The target is a CoA-binding protein from Actinomycetota, possibly a single domain of it: MRTRPPIKELRRIYEESRTIAVVGASPDPNKRANVVPAYLKDQGYRIIPVNPNHDEVLGEMCYPSLLEVPDPVDVVDVFRPPIDCPDVARKAVGIGAKVLWLQLGILSDEAAHIAADGGLAFVEDHCIGQMHAMLGLGPGPVHDG

The starting binder is an antibody Fv: VH: EVQLQESGPSLVKPSQTLSLTCSVTGDSITIGLWSWIRKFPGNKLEYMGYIDARGLTYYHPSLKSRISITRDTSKNQYYLQLNSVTTEDTATYYCARAPYTYWGQGTSVTVSS VL: DIVLTQSPATLSVTPGDSVSLSCRASQSVTSDLHWYQQKSHESPRLLIKYIKRRVSGIPSRFSGSGSGTDFTLSINSVETEDFGMYFCQQDKGSVFTFGGGTKLEIK

The predicted pose of the binder on its target:
């Protein structure tokens, strides 16, 4: 049974994080994998897009894998199907990320276990941009698709 | 520039433990995945396992009962221990940061009585 | 674990020939498929990462293609320095694996 993380934990994540790697980021402005990280970038977070199919997303260099990211990452924000999430979780642990966040509609018990074993805070089935707005930290992403 | 260098014995007797050291310069072993890989005489490569940024390990299932990968972050070194070796463990052993371009030069280990 | 099957095991060619080396995965590795070259007495050298991304310094005669479970390394106009072993490798699964290798040798 899954529940939303406590408000205090969510607020801590937003306040302490600076760098967000976005796995499955898209250059297509009609997709949530573009709209949500664009919102976070506008809110002052550093966005590192990760997608093997693109060289650049949202004006940022796009890496083909988390393992290629050269800088420390606070949050790994995931726009990938549930079947891919355990691999992403292992790599997030491997690079020393602090939070693994699976976007709205994405759930993985295996990824949750990997994150727990690696000491990462874990969120699933929530939009990171909408939760930011829910806490009063910003206006929220404008996309409802 | 990241550099890796393997060190350890070139000859180990059957049933003993093979112990190797990988010394890393140019980057910290507390970031990324740090691997042991070996090449058998028939030119086959085996990914033995890795240690991650938090010190957690992942091993090839065929080796799980007798492999140990550990590290010393203060020395920026990580280690391979392979227990109960047989002649089938004769190989060139590499340390590498996966899946990047950085490999050690390799160390040849012969298991023989 | 994910098995990578390389074919052919040996490929005998004359310099100047163009060749294709095959790697098939037992289940999808998405884009997490990489190609290495290993010459005698040398460490492996990463040629291609993530199916088709040529590593800096690798000649343009090397290219990669494929998706999901079926992958190809192509060498256009083989040079004498290209002879040696070629391996595919995946890092999608919980256990990373190499293919059995293809030996590229002079005819």
């Amino acid at each position: 049974m899954r529940t939303r993380p406590p408000i205090k934990e969510l607020r801590r994540i937003y306040e302490e994080s600076r760098t967000i790697a976005v796995v499955g980021a898209s250059p297509d402005p009609n997709k949530r994998a573009n709209v949500v990280p664009a919102y976070l970038k506008d809110q002052g977070y550093r966005i590192i897009p990760v997608n093997p199919n693109h060289d650049e997303v949202l004006g940022e260099m796009c890496y083909p894998s988390l393992l290629e990211v050269p800088d420390p990452v606070d949050v790994v924000d995931v726009f990938r199907p549930p079947i891919d999430c355990p691999d992403v979780a292992r790599k997030a642990v491997g690079i020393g990320a602090k939070v693994l966040w699976l976007q709205l509609g994405i759930l993985s018990d295996e990824a949750a276990h990997i994150a727990a074993d690696g000491g990462l805070a874990f969120v699933e089935d929530h939009c990171i941009g909408q939760m930011h707005a829910m806490l009063g930290l910003g206006p929220g992403p404008v996309h409802d698709g | 520039e990241v550099q890796l260098q393997e060190s350890g014995p070139s000859l180990v007797k059957p049933s003993q433990t093979l112990s190797l050291t990988c010394s890393v310069t140019g980057d910290s072993i507390t970031i990324g995945l740090w691997s042991w890989i070996r090449k058998f005489p028939g030119n086959k490569l085996e990914y033995m396992g890795y240690i991650d940024a938090r010190g957690l390990t992942y091993y090839h299932p065929s080796l799980k009962s007798r492999i140990s990968i550990t590290r010393d972050t203060s020395k920026n070194q990580y280690y391979l221990q392979l227990n109960s070796v047989t002649t089938e463990d004769t190989a060139t052993y590499y340390c590498a940061r996966a899946p990047y371009t950085y490999w050690g030069q390799g160390t040849s280990v012969t298991v023989s009585s | 674990d994910i098995v990578l099957t390389q074919s052919p095991a040996t490929l005998s060619v004359t310099p100047g020939d163009s060749v294709s080396l095959s790697c098939r995965a037992s289940q999808s590795v998405t884009s997490d498929l990489h190609w290495y070259q290993q010459k005698s007495h040398e460490s492996p050298r990463l040629l291609i990462k993530y199916i088709k991304r040529r590593v800096s310094g690798i000649p343009s005669r090397f290219s990669g293609s494929g998706s999901g479970t079926d992958f190809t390394l192509s060498i256009n106009s083989v040079e004498t320095e290209d002879f040696g072993m070629y391996f595919c490798q995946q890092d999608k699964g919980s256990v990373f694996t190499f293919g059995g290798g293809t030996k590229l040798e002079i005819k």

Numbering is sequential along each chain. Binder residues are marked VH or VL, and unmarked residues belong to the target. None of these binders has been made or assayed, so every structure and outcome here is a prediction.

The site includes a helical stretch from I83 to I95, the loop after it, helical L67 and E68, and loops around P52 and P64. VH sits over G94 and L67. VL meets the charged side chains, with VL D32 pairing with K91, VL K49 with E68, VL R53 with D55 and VL K92 with D84. Each mutant is built on and compared with the best design so far, the incumbent.

The first mutant combines VH I31Y, VL Y50L and VL G93T, and it ranks far lower than the start. No reliable binding mode emerges, so its contacts are unknown. In the incumbent, VH I31 and VL G93 only graze the target, whereas VL Y50, in CDR-L2, lies against P64, S65 and E68 and hydrogen-bonds to E68. Leucine has neither the ring nor the hydroxyl, making it a plausible but unproven cause.

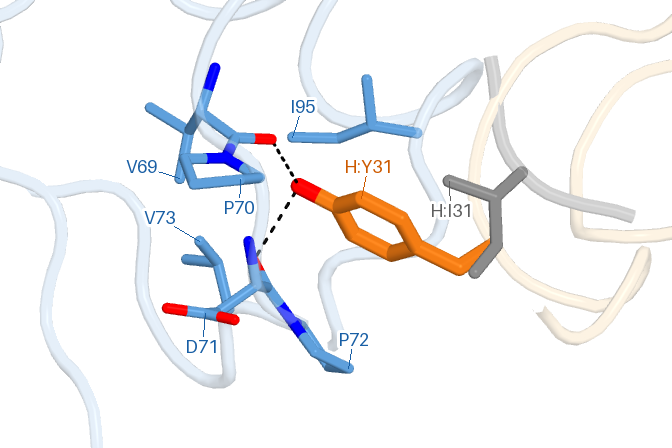
VH I31Y near target P70, D71 and I95, with the old side chain gray, the new one orange and target residues blue. Here and below, any dashes link polar atoms that lie close in one sampled model; only those that persist from model to model count as bonds in the text.

VH Y100F, VL S31D and VL G93N together are disfavored by the calculation. VH position 100 stays clear of the target, and VL D31 rests on P52 as serine does. VL N93, in CDR-L3, gains hydrogen bonds to D87 and packing against D87 and R90. However, its neighbors VL D91 and VL K92 lose their bonds to K91 and D84, and VL R53 releases the H54 backbone. The new contacts may come at the expense of existing ones.

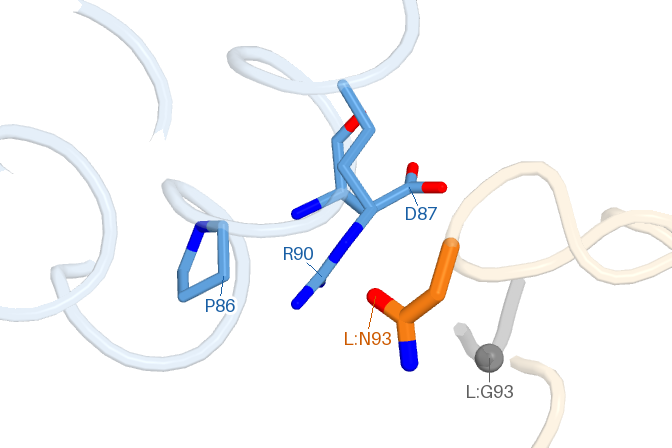
VL G93N beside target P86, D87 and R90.

With VH L33R, VH Y50M and VH L56Q, the design ranks far lower and cannot be placed reliably on the target. The latter two replace residues that make only glancing contact. VH L33, in CDR-H1, covers L67 and G94, a nonpolar patch that would probably suit a charged arginine poorly.

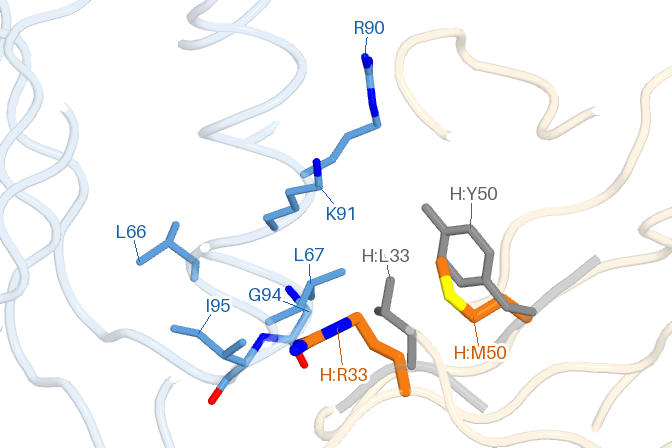
VH L33R and VH Y50M, overlaid on the earlier design's pose, near target L67, R90 and G94.

Next come VH Y100N, VL S31Y and VL Y50F, which rank lower. VH N100 makes no lasting contact. VL Y31 keeps the P52 contact and adds packing and a hydrogen bond with N53. VL F50 covers the same surface as tyrosine but cannot hydrogen-bond to E68, which suggests that the hydroxyl matters.

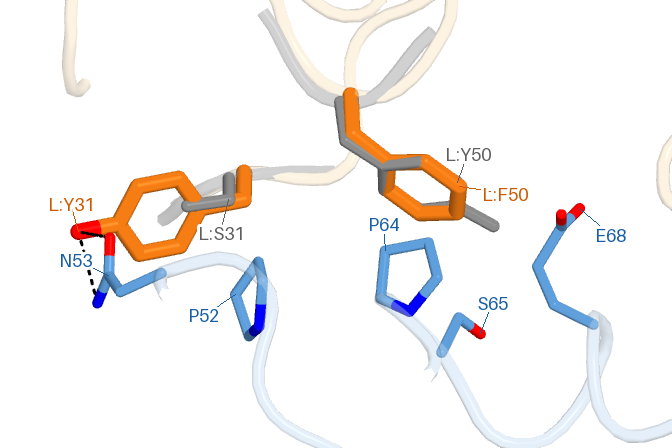
VL Y50F and VL S31Y with target P52, N53, P64, S65 and E68.

The calculation strongly disfavors VH L33A, VH Y58F and VL Y50R, and finds no dependable complex. Alanine offers less surface to L67 and G94, while VH F58 keeps the ring that lies against R90 in the incumbent. Arginine might seem a natural partner for E68, but it gives up the aromatic face over P64, and VL K49 already supplies a positive charge there.

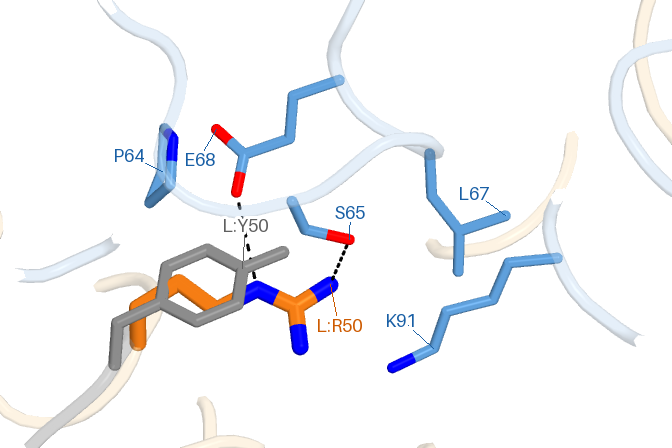
VL Y50R near target P64, S65 and E68.

The pair VH A53V and VL S94A ranks higher. In CDR-H2, VH V53 keeps the backbone hydrogen bond with G94, and its branched side chain adds packing on G94 and I95. Glycine leaves the end of this helix exposed, so a small hydrophobic group can approach closely. VL A94 touches R90 as serine does, and VL R53 loses its bond to H54. Valine is the likelier source of the gain, though it is not tested alone. Both mutations enter the incumbent.

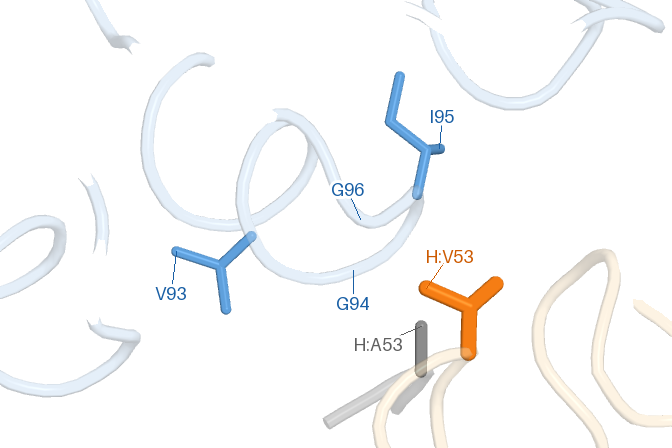
VH A53V against target V93, G94, I95 and G96.

Adding VH D52R and VL G93N sends the design far down the ranking, with no trustworthy structure to inspect. VH D52 sits against G94, where a long cation may fit badly near R90 and K91. VL G93N also appears in an earlier disfavored mutant, so either could be responsible.

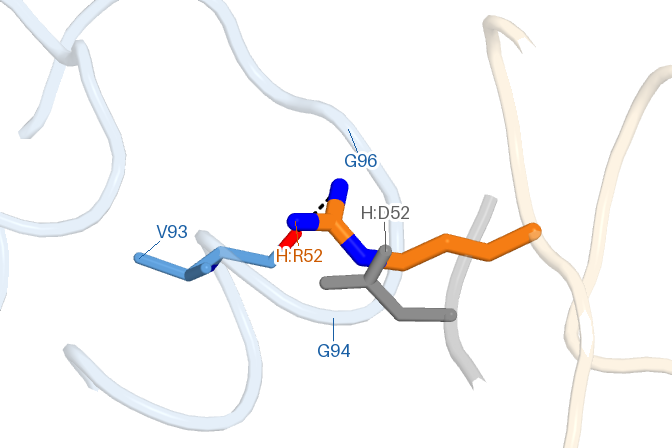
VH D52R near target V93, G94 and G96.

VH L33F, VH D52E and VH Y58R leave the ranking essentially unchanged. VH F33 still covers L67 and G94, and VH E52 still meets G94. VH R58 packs against R90, whereas the incumbent's tyrosine only brushes V93, and VL K92 gains a backbone hydrogen bond with R90. Replacements of similar chemistry seem tolerated at VH positions 33 and 52, but the incumbent stays.

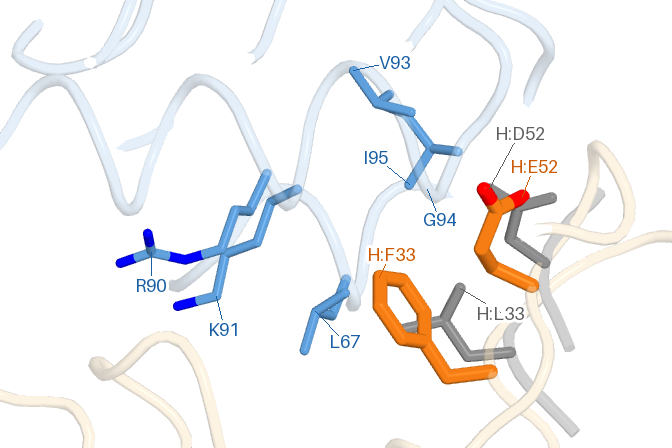
VH L33F and VH D52E near target L67, R90 and G94.

The mutant carrying VH R54M and VL S31L ranks far lower, and its placement is uncertain. In the incumbent, VH R54 lies on G96 and hydrogen-bonds to the backbone of A97 and G118. Arginine is well suited to exposed carbonyls, while methionine has comparable length but no side-chain donor. That loss may explain the result, although extra bulk beside P52 could contribute.

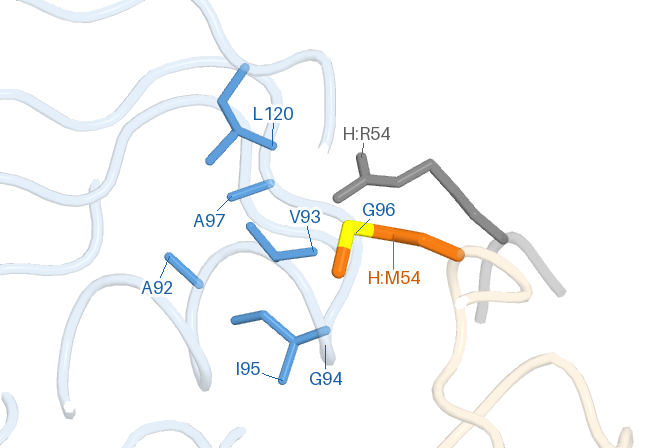
VH R54M, overlaid on the earlier design's pose, near target G96, A97 and L120.

VH L33I, VH Y58F and VL F96W are favored by the calculation. VH I33 keeps G94 but gives up L67, and VH F58 has no persistent contact. VL W96, in CDR-L3, reaches L67, which phenylalanine does not steadily touch in the incumbent. The larger indole apparently takes over this hydrophobic contact, so the mutations may work together. All three are carried forward.

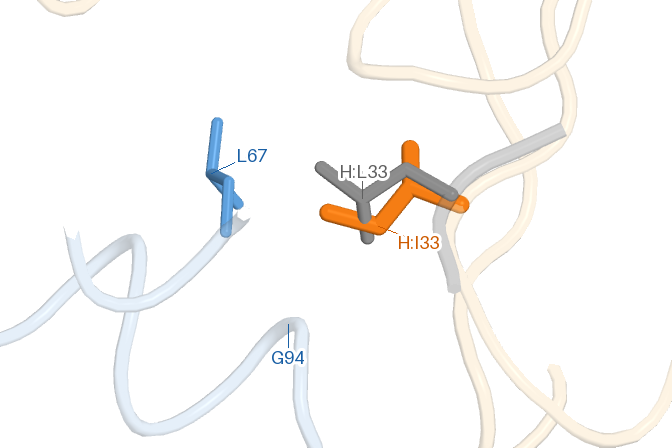
VH L33I with target L67 and G94.

Combining VL K49R, VL D91W and VL G93A gives a design that ranks far lower. VL R49, a framework residue, retains the salt bridge with E68 but not the packing, and VL A93 only skims R90. VL W91 keeps the backbone bond to K91 and moves onto L67, while VH P99 and VL W96 both lose that residue. The new tryptophan seems to crowd out packing that is already in place.

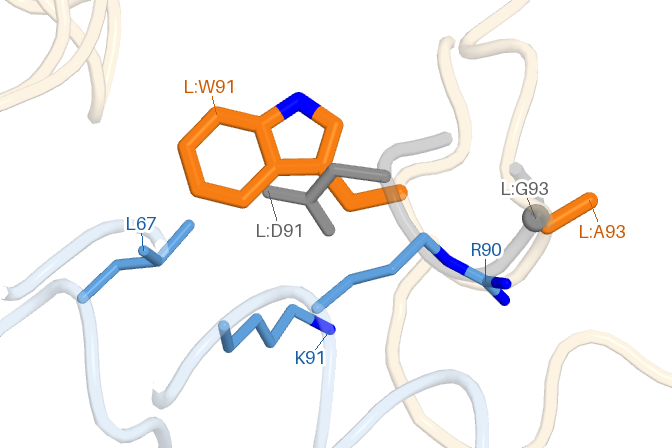
VL D91W and VL G93A near target L67, R90 and K91.

With VH L56N and VH T101Y, the design ranks about level with the incumbent. VH N56 remains at the fringe of V93 and G118. VH Y101, in CDR-H3, gains a hydrogen bond to E68, perhaps of little value because VL K49 and VL Y50 already engage that carboxylate. Neither mutation is kept.

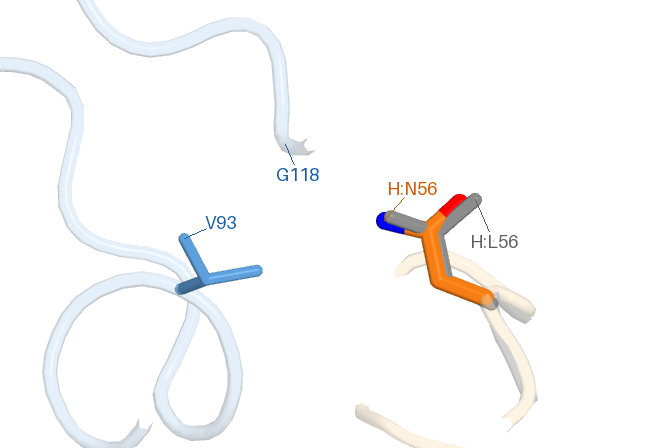
VH L56N near target V93 and G118.

The calculation disfavors VL S31D, VL D32Y and VL R53H. VL D31 still rests on P52. VL Y32 removes a like-charge encounter with D87, but sacrifices the salt bridge with K91 and makes only faint contacts. VL H53 keeps the bond to the P52 backbone, yet, being shorter and mostly neutral, loses the D55 salt bridge and P64 packing. The lost charge pairing is a likely cost.

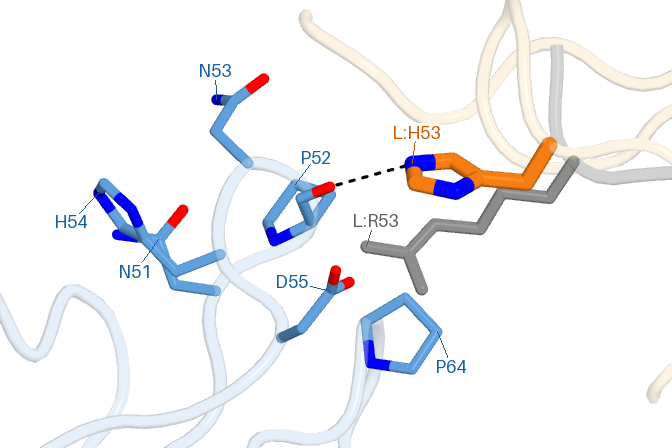
VL R53H with target P52, H54, D55 and P64.

VH L56V, VL S31V and VL Y50W rank far lower, yielding no credible arrangement of the complex. VH L56 is peripheral, and valine at VL position 31 puts a branch beside P52. Tryptophan keeps VL position 50 aromatic but changes its shape and removes the hydroxyl. Together with the earlier replacements, this suggests a specific fit for tyrosine, though other mutations always accompany the change.

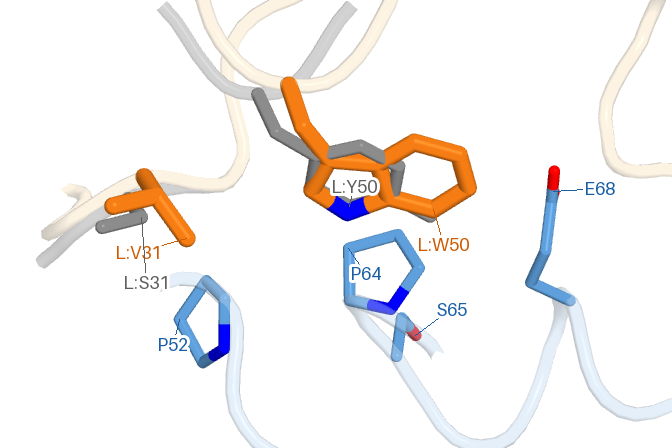
VL Y50W and VL S31V near target P52, P64, S65 and E68.

The set VH D52G, VH L56N and VL K92Y ranks higher. VL Y92 trades salt bridges with D84 and D87 for packing on both, hydrogen bonds to D84 and the I83 backbone, and a backbone bond with R90. Exposed salt bridges compete with water, so a ring with a polar tip may serve this surface better. VH G52 largely withdraws from G94, perhaps letting CDR-H2 settle: VH N56 now packs on V93, and VH V53 bonds to G94 and reaches G96. VL A94 loses its packing on R90. The individual contributions are unresolved, and all three mutations join the incumbent.

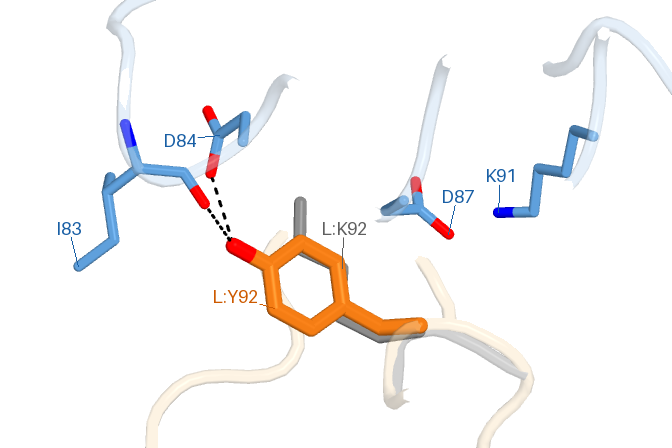
VL K92Y with target I83, D84, D87 and K91.

VH Y50F, VL D91T and VL A94R are neither favored nor disfavored to any clear degree. VH F50 and VL R94 have only marginal contact with R90, and VH P99 loses L67. VL T91 preserves the bond to K91, as expected for an interaction made through the backbone. The incumbent stands.

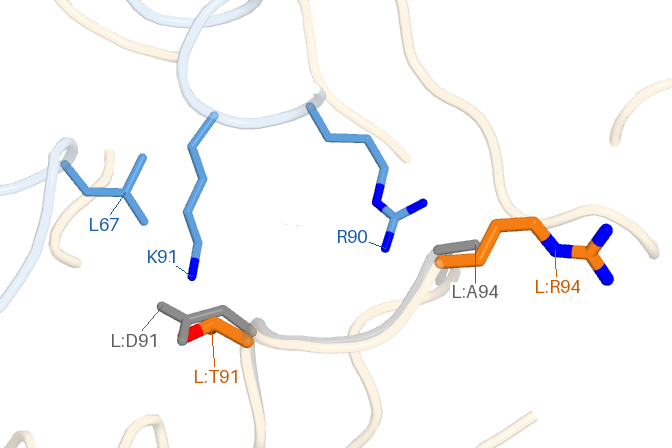
VL D91T and VL A94R near target L67, R90 and K91.

The best design overall carries VH L33I, VH D52G, VH A53V, VH L56N, VH Y58F, VL K92Y, VL S94A and VL F96W. It ranks far higher than the start, with a confidently predicted interface: VH: EVQLQESGPSLVKPSQTLSLTCSVTGDSITIGIWSWIRKFPGNKLEYMGYIGVRGNTFYHPSLKSRISITRDTSKNQYYLQLNSVTTEDTATYYCARAPYTYWGQGTSVTVSS VL: DIVLTQSPATLSVTPGDSVSLSCRASQSVTSDLHWYQQKSHESPRLLIKYIKRRVSGIPSRFSGSGSGTDFTLSINSVETEDFGMYFCQQDYGAVWTFGGGTKLEIK

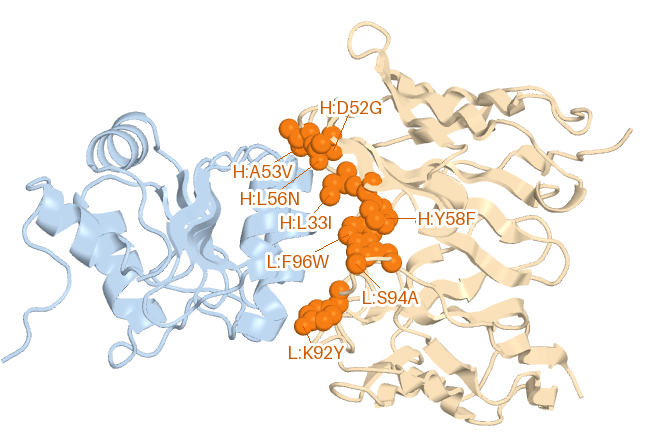
The final complex, with the target pale blue, the binder pale orange and side chains that differ from the start as orange spheres.

For this target, the predictions favor close hydrophobic packing around G94 and I95, supplied by VH I33 and VH V53, with VH R54 donating to the backbone beyond the helix. L67 is best covered by VH P99 and VL W96. Tyrosine suits the acidic patches, with VL Y50 at E68 and VL Y92 at D84 and D87 each combining packing with hydrogen bonding. The predictions also favor keeping the charge pairs of VL D32 with K91, VL K49 with E68 and VL R53 with D55.

The calculation disfavors mutants with arginine at VH positions 33 or 52, alanine at VH position 33, methionine at VH position 54 or tryptophan at VL position 91. The same holds for every tested replacement of VL S31, VL Y50 and VL G93. These mutations all come in combinations, so each warning is provisional. Throughout, an added contact appears most useful when it leaves the surrounding interface intact.